# Antibody Fv variants against a Streptomyces DUF1918 protein

The site on the DUF1918 domain-containing protein from Streptomyces poses a mixed chemical problem. It consists largely of loops, where charged side chains lie among prolines and other nonpolar groups. A binder must cover this surface while compensating for the water it strips from polar atoms.

Target sequence: MTRSSMLHREHRWLGREVEDTATGRRGTLRAIAPDGDKPRPVAWLIPTGGGTEWTTDPASLANPAPLTPDTPPAS

Starting antibody Fv sequence: VH: EVQLVQSGAEVKKPGSSVKVSCKASGYTFTDYSMHWVRQAPGQGLEWIGEITPSDGFTNYNQKFKDRATLTVDKSTSTAYMELSSLRSEDTAVYYCARMEFHEPKEAGFDIWGQGTLVTVSS VL: DIQMTQSPSSVSASVGDRVTITCKASQGIYGGLAWYQQKPGKSPKLLIYATNKLASGVPSRFSDSGSGTDFTLTISSLQPEDFATYFCQQDFFLPITFGGGTKVEIK

Numbering is sequential along each chain. All structures and binding outcomes here are computed, and experiments could give different results. Each step is compared with the working design, the best variant up to that point.

## CDR-L1, CDR-H2 and CDR-L3

Step 1 makes light-chain Y30F, removing a hydroxyl from CDR-L1. The starting design cannot be placed reliably on the target, so the tyrosine's contacts are unknown. Predicted binding is essentially unchanged, and the tyrosine stays. The variant's placement is also uncertain.

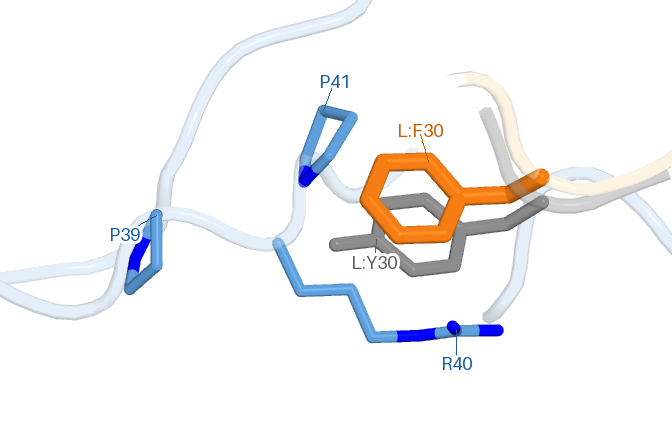
Light-chain Y30F is shown with the old side chain in gray, the new one in orange and target P39, R40 and P41 in blue. Only one of the repeated predictions is pictured each time, with dashes for its possible hydrogen bonds; some don't hold up in repeat predictions, and the text doesn't count them.

Step 2 makes heavy-chain D55N in CDR-H2, again with no known contacts for the old residue. The variant comes out behind in the prediction. The lost negative charge may matter, but no dependable structure shows why.

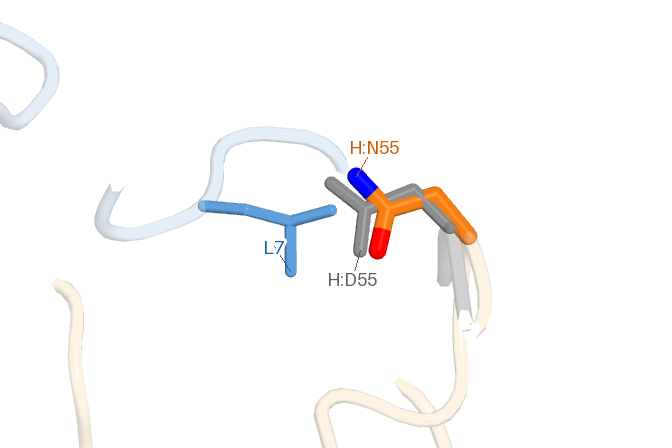
Heavy-chain D55N is shown with target L7, with the old binder laid onto the new pose.

Step 3 combines heavy-chain T52L in CDR-H2 with light-chain D91N in CDR-L3, where the original contacts are likewise unknown. Predicted binding is improved, and both mutations enter the working design. Heavy-chain L52 only grazes target R16, and light-chain N91 has no persistent partner, so their contacts do not explain the gain.

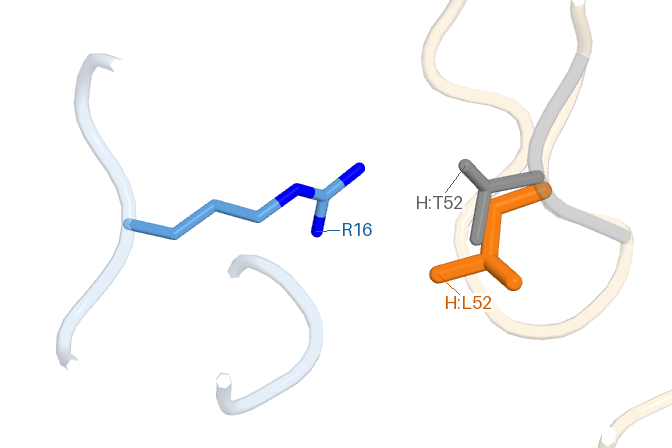
Heavy-chain T52L is shown with target R16.

Step 4 makes light-chain I96D, replacing a CDR-L3 isoleucine that has no lasting contact with the target. The variant comes out far ahead in the prediction and becomes the working design. The aspartate forms a salt bridge with target R12. That arginine also gains packing from heavy-chain E50 and a hydrogen bond from the light-chain N91 backbone, while losing one from heavy-chain S33. The added charge probably helps seat it between the two chains.

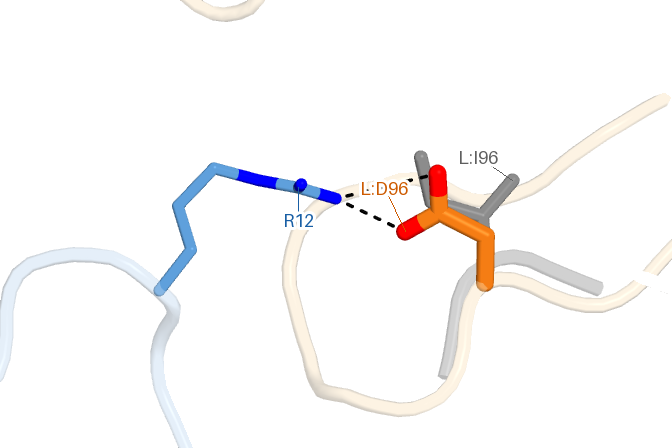
Light-chain I96D is shown with target R12.

## The heavy-chain surface and neighboring light-chain loops

Step 5 pairs heavy-chain H35L in CDR-H1 with heavy-chain E50Y in CDR-H2. The histidine brushes target R12, while the glutamate lies against it and forms a salt bridge. The pair is predicted to be severely damaging. The leucine makes no stable contact, the tyrosine retains only the packing, and the binder shifts. Poorer charge pairing is a likely cause, although the two mutations are not separated.

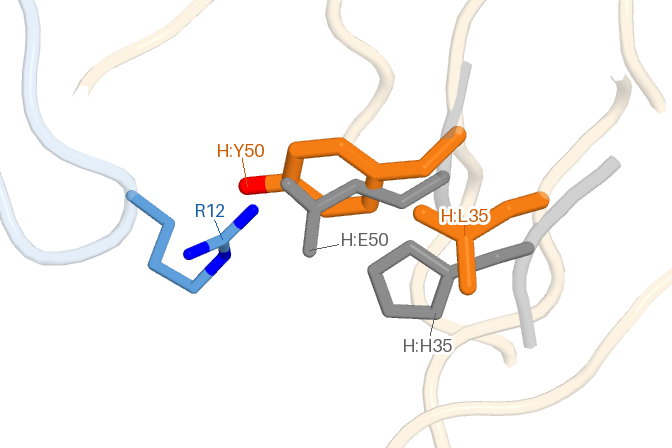
Heavy-chain E50Y and H35L are shown with target R12.

Step 6 makes heavy-chain F101M and H102W in CDR-H3. The phenylalanine rests against target R16, P64, A65 and P66, while the histidine skims N63 and P64. Predicted binding is greatly reduced. Both new side chains make only glancing contact, and heavy-chain D55 loses its packing against target P66. A flexible methionine may cover this patch less well than a flat ring.

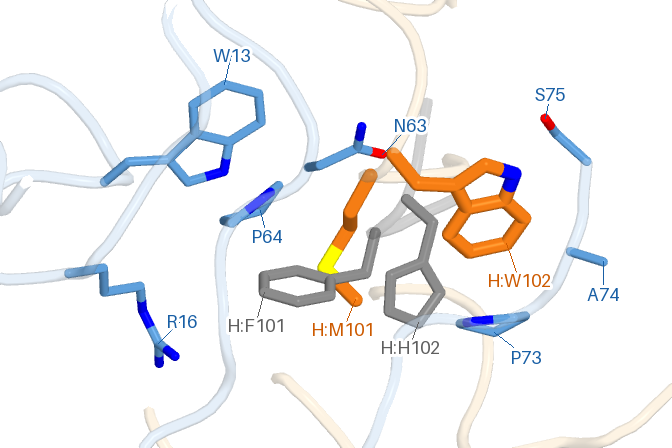
Heavy-chain F101M and H102W are shown with target W13, R16, N63 and P64.

Step 7 changes the same positions with heavy-chain F101Q and H102A, and adds light-chain F92P, replacing a CDR-L3 ring that contacts target H11 and P58. This variant falls far behind in the prediction. The proline contacts target H11 and R12 and forms a backbone hydrogen bond with R12, but the bond from light-chain N91 disappears. The new heavy-chain residues scarcely reach the target, so lost aromatic packing may again contribute.

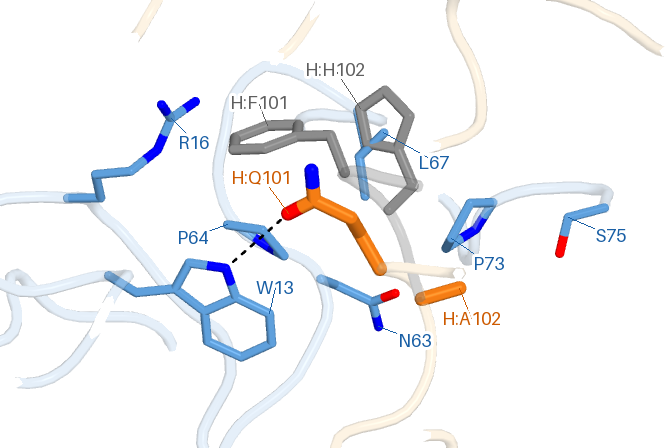
Heavy-chain F101Q and H102A are shown with target W13, R16, N63 and P64.

Step 8 combines heavy-chain D55R with light-chain Y30D. In the working design, heavy-chain D55 forms a salt bridge with target R16, packs against P66 and L67, and hydrogen-bonds to the L67 backbone. Light-chain Y30 bonds to the target P41 backbone and lies against P58 and A59. Predicted binding is sharply reduced, and the variant has no reliable placement. Repulsion between the new arginine and target R16 is plausible, but losing the tyrosine could also matter.

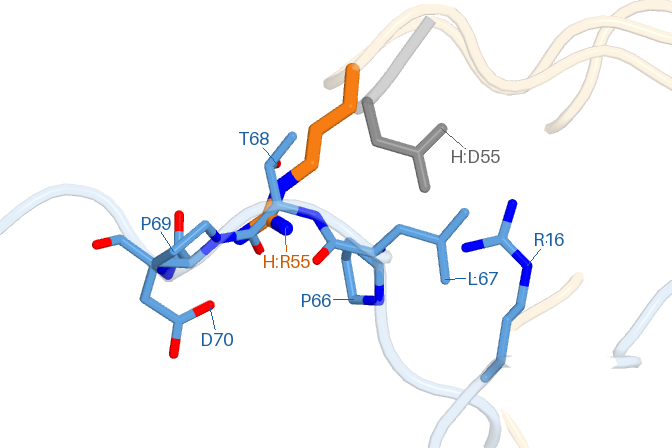
Heavy-chain D55R is shown with target R16, P66 and L67, with the variant laid onto the earlier design's pose.

Step 9 makes heavy-chain F57M and F101M with light-chain Y30V. Heavy-chain F57, in CDR-H2, contacts target L67, heavy-chain F101 covers target R16 and P64 to P66, and light-chain Y30 meets target P41, P58 and A59. The combination is predicted to be strongly damaging. The binder shifts, with heavy-chain M57 against target R16 and L67, and heavy-chain M101 against target W13 and P64 and bonded to the N63 backbone. The valine contacts target P41 and P58 without a hydrogen bond. These contacts apparently cannot replace those of the rings, though no single mutation can be blamed.

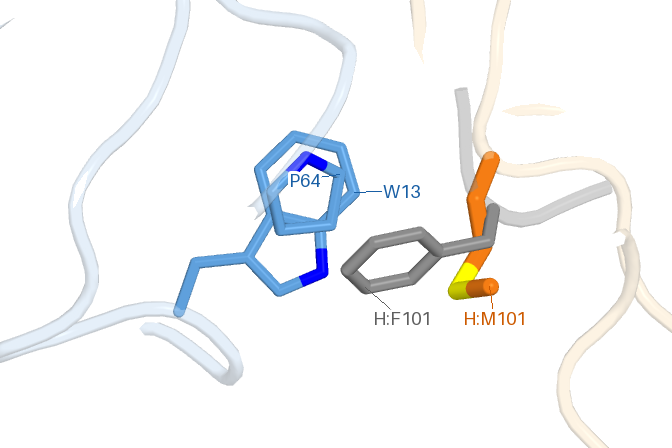
Heavy-chain F101M is shown with target W13 and P64, with the old binder laid onto the new pose.

Step 10 makes heavy-chain E106L at a CDR-H3 position with no consistent target contact. The mutation is predicted to be tolerated, without a clear gain, and the glutamate stays. The leucine packs against target R12 and W13, so added contact need not improve predicted binding.

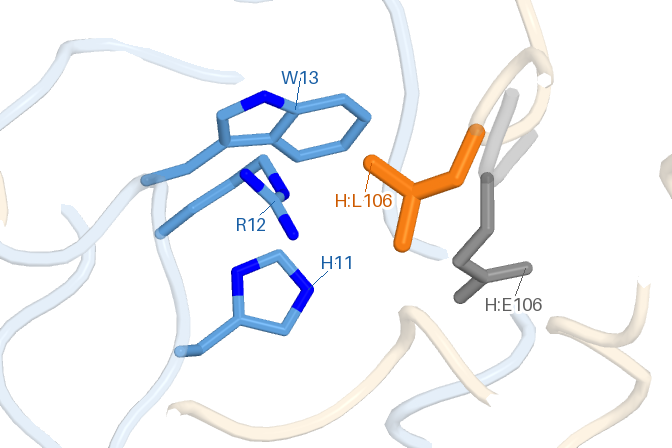
Heavy-chain E106L is shown with target H11, R12 and W13.

## The target's N-terminal loop and the interface rim

Step 11 makes light-chain L94N in CDR-L3. The leucine lies along target E10, H11 and R12 and shares a backbone hydrogen bond with E10. The variant comes out far behind in the prediction. The asparagine keeps that bond and adds another to target E10, but no longer packs against H11 or R12. Nonpolar coverage seems worth more here than an extra polar interaction.

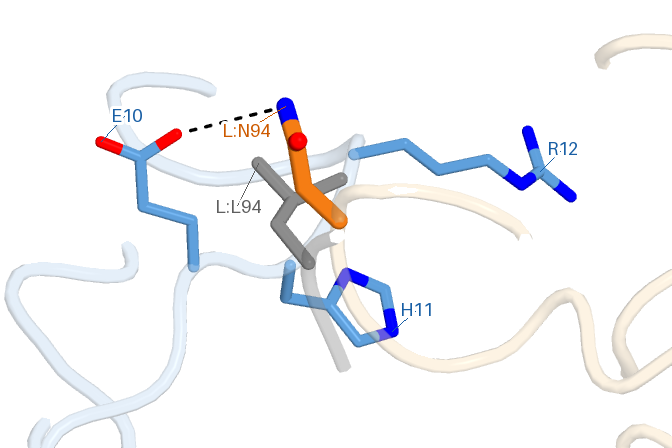
Light-chain L94N is shown with target E10, H11 and R12.

Step 12 combines heavy-chain S54E and F57G in CDR-H2 with light-chain Q27D in CDR-L1. The serine grazes target P66, the phenylalanine contacts L67, and the glutamine has no regular partner. The set is predicted to be advantageous, and all three mutations are carried forward.

Light-chain D27 forms a salt bridge with target R9, and heavy-chain E54 packs against target P66, while the glycine makes little contact. Light-chain I2 now meets target R9, and light-chain Y30 trades its bond to target P41 for packing against R40. The new charge pair may contribute, but its effect is not isolated.

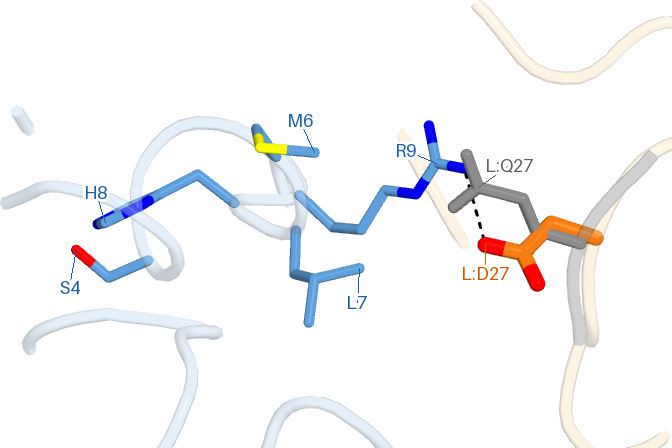
Light-chain Q27D is shown with target L7, H8 and R9.

Step 13 makes light-chain F92V, L94Q and D96Y. The phenylalanine contacts target H11 and P58, the leucine covers E10 to R12, and the aspartate pairs with R12. Predicted binding is reduced. The valine and tyrosine make only light contact, and the glutamine keeps the backbone bond but loses target H11. Target R12 loses its salt bridges to both chains, which new contacts from heavy-chain F101 may partly offset.

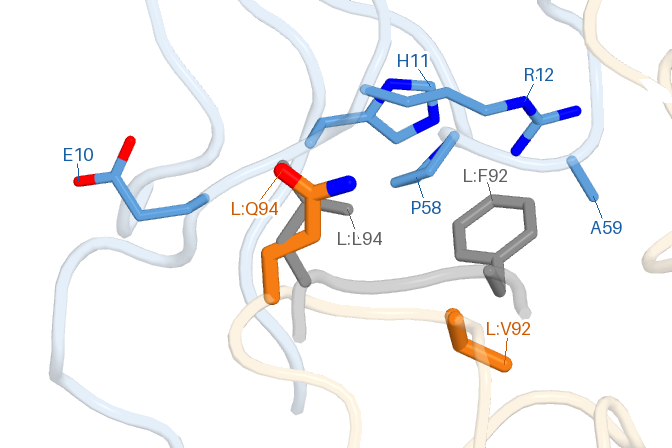
Light-chain L94Q and F92V are shown with target E10, H11, R12 and P58.

## Target R16 and the proline-rich segment

Step 14 makes heavy-chain D55Y, replacing the aspartate that engages target R16, P66 and L67. The mutation is predicted to be highly damaging. The tyrosine retains only packing against target L67, without the salt bridge or backbone hydrogen bond, and other heavy-chain contacts are lost too. A small acidic side chain appears to suit this position, consistent with the asparagine and arginine variants.

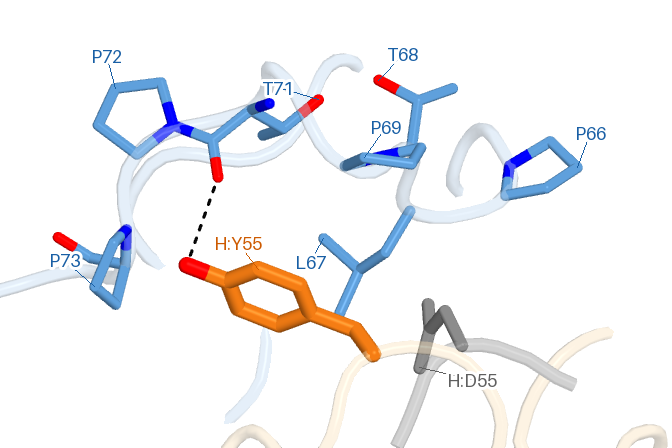
Heavy-chain D55Y is shown with target P66, L67, T68 and P69.

Step 15 makes heavy-chain E54A, M99E and F101S. The glutamate contacts target P66, the CDR-H3 methionine lies against R12, and the phenylalanine covers R16, P64 and A65. The prediction puts this variant far behind. The alanine loses contact, and the other replacements hardly touch the target. Lost packing is the likely cause, and the new acid forms no salt bridge with target R12.

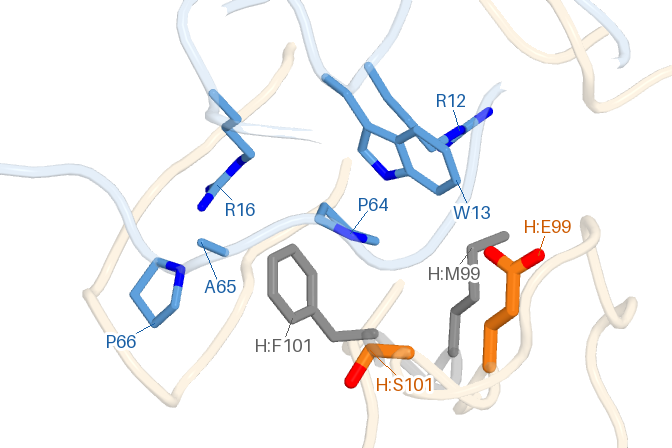
Heavy-chain F101S and M99E are shown with target R12, R16, P64 and A65.

Step 16 makes heavy-chain F101T and H102T, replacing the ring over target R16, P64 and A65 and the histidine that skims N63 and P64. The variant comes out behind in the prediction. Both threonines make only marginal contact. Every variant lacking heavy-chain F101 fares worse, which suggests that the ring matters, although it is never mutated alone.

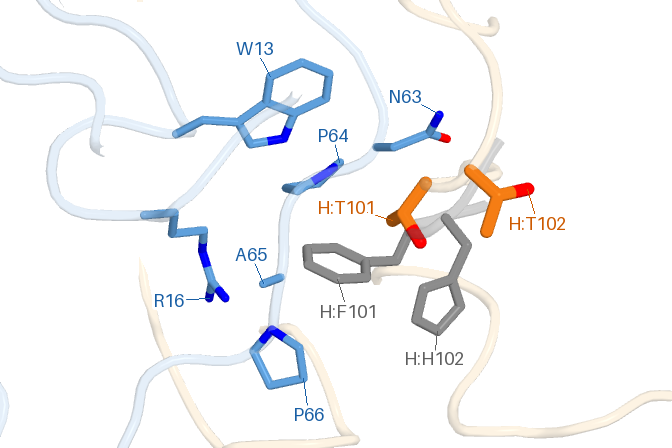
Heavy-chain F101T and H102T are shown with target W13, R16, N63 and P64.

## The whole interface

The best design overall is the variant from step 12, which comes out far ahead of the start in the prediction and has a confidently modelled interface. It carries heavy-chain T52L, S54E and F57G and light-chain Q27D, D91N and I96D.

Final sequence: VH: EVQLVQSGAEVKKPGSSVKVSCKASGYTFTDYSMHWVRQAPGQGLEWIGEILPEDGGTNYNQKFKDRATLTVDKSTSTAYMELSSLRSEDTAVYYCARMEFHEPKEAGFDIWGQGTLVTVSS VL: DIQMTQSPSSVSASVGDRVTITCKASDGIYGGLAWYQQKPGKSPKLLIYATNKLASGVPSRFSDSGSGTDFTLTISSLQPEDFATYFCQQNFFLPDTFGGGTKVEIK

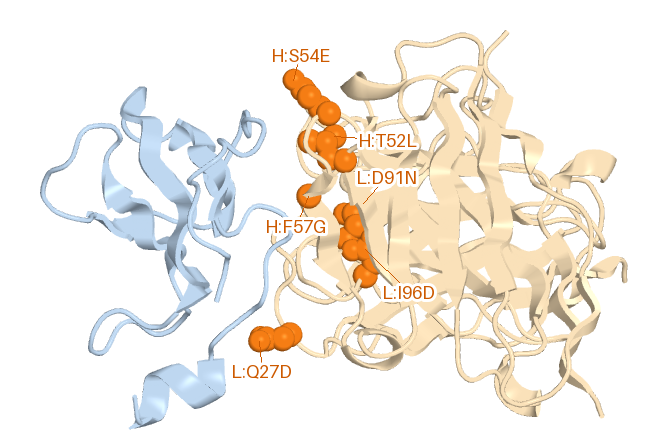
The final complex is shown with the target in pale blue, the binder in pale orange and the side chains that differ from the start as orange spheres.

The predictions favor acidic side chains placed to meet the target's arginines. The clearest cases are light-chain D96 for target R12 and heavy-chain D55 for target R16. Heavy-chain E50 at target R12 and light-chain D27 at target R9 fit the pattern, on evidence from combined mutations.

They also favor nonpolar cover beside those charges: leucine at light-chain 94 along target E10 to R12 and, less certainly, an aromatic ring at heavy-chain 101 over target P64 and A65. Heavy-chain M99 and light-chain Y30, F92 and F93 add packing, while heavy-chain N59 and K105 hydrogen-bond to the target backbone. The predictions disfavor neutralizing or reversing the paired acids and exchanging well-packed side chains for smaller or more polar ones, even when a new hydrogen bond results.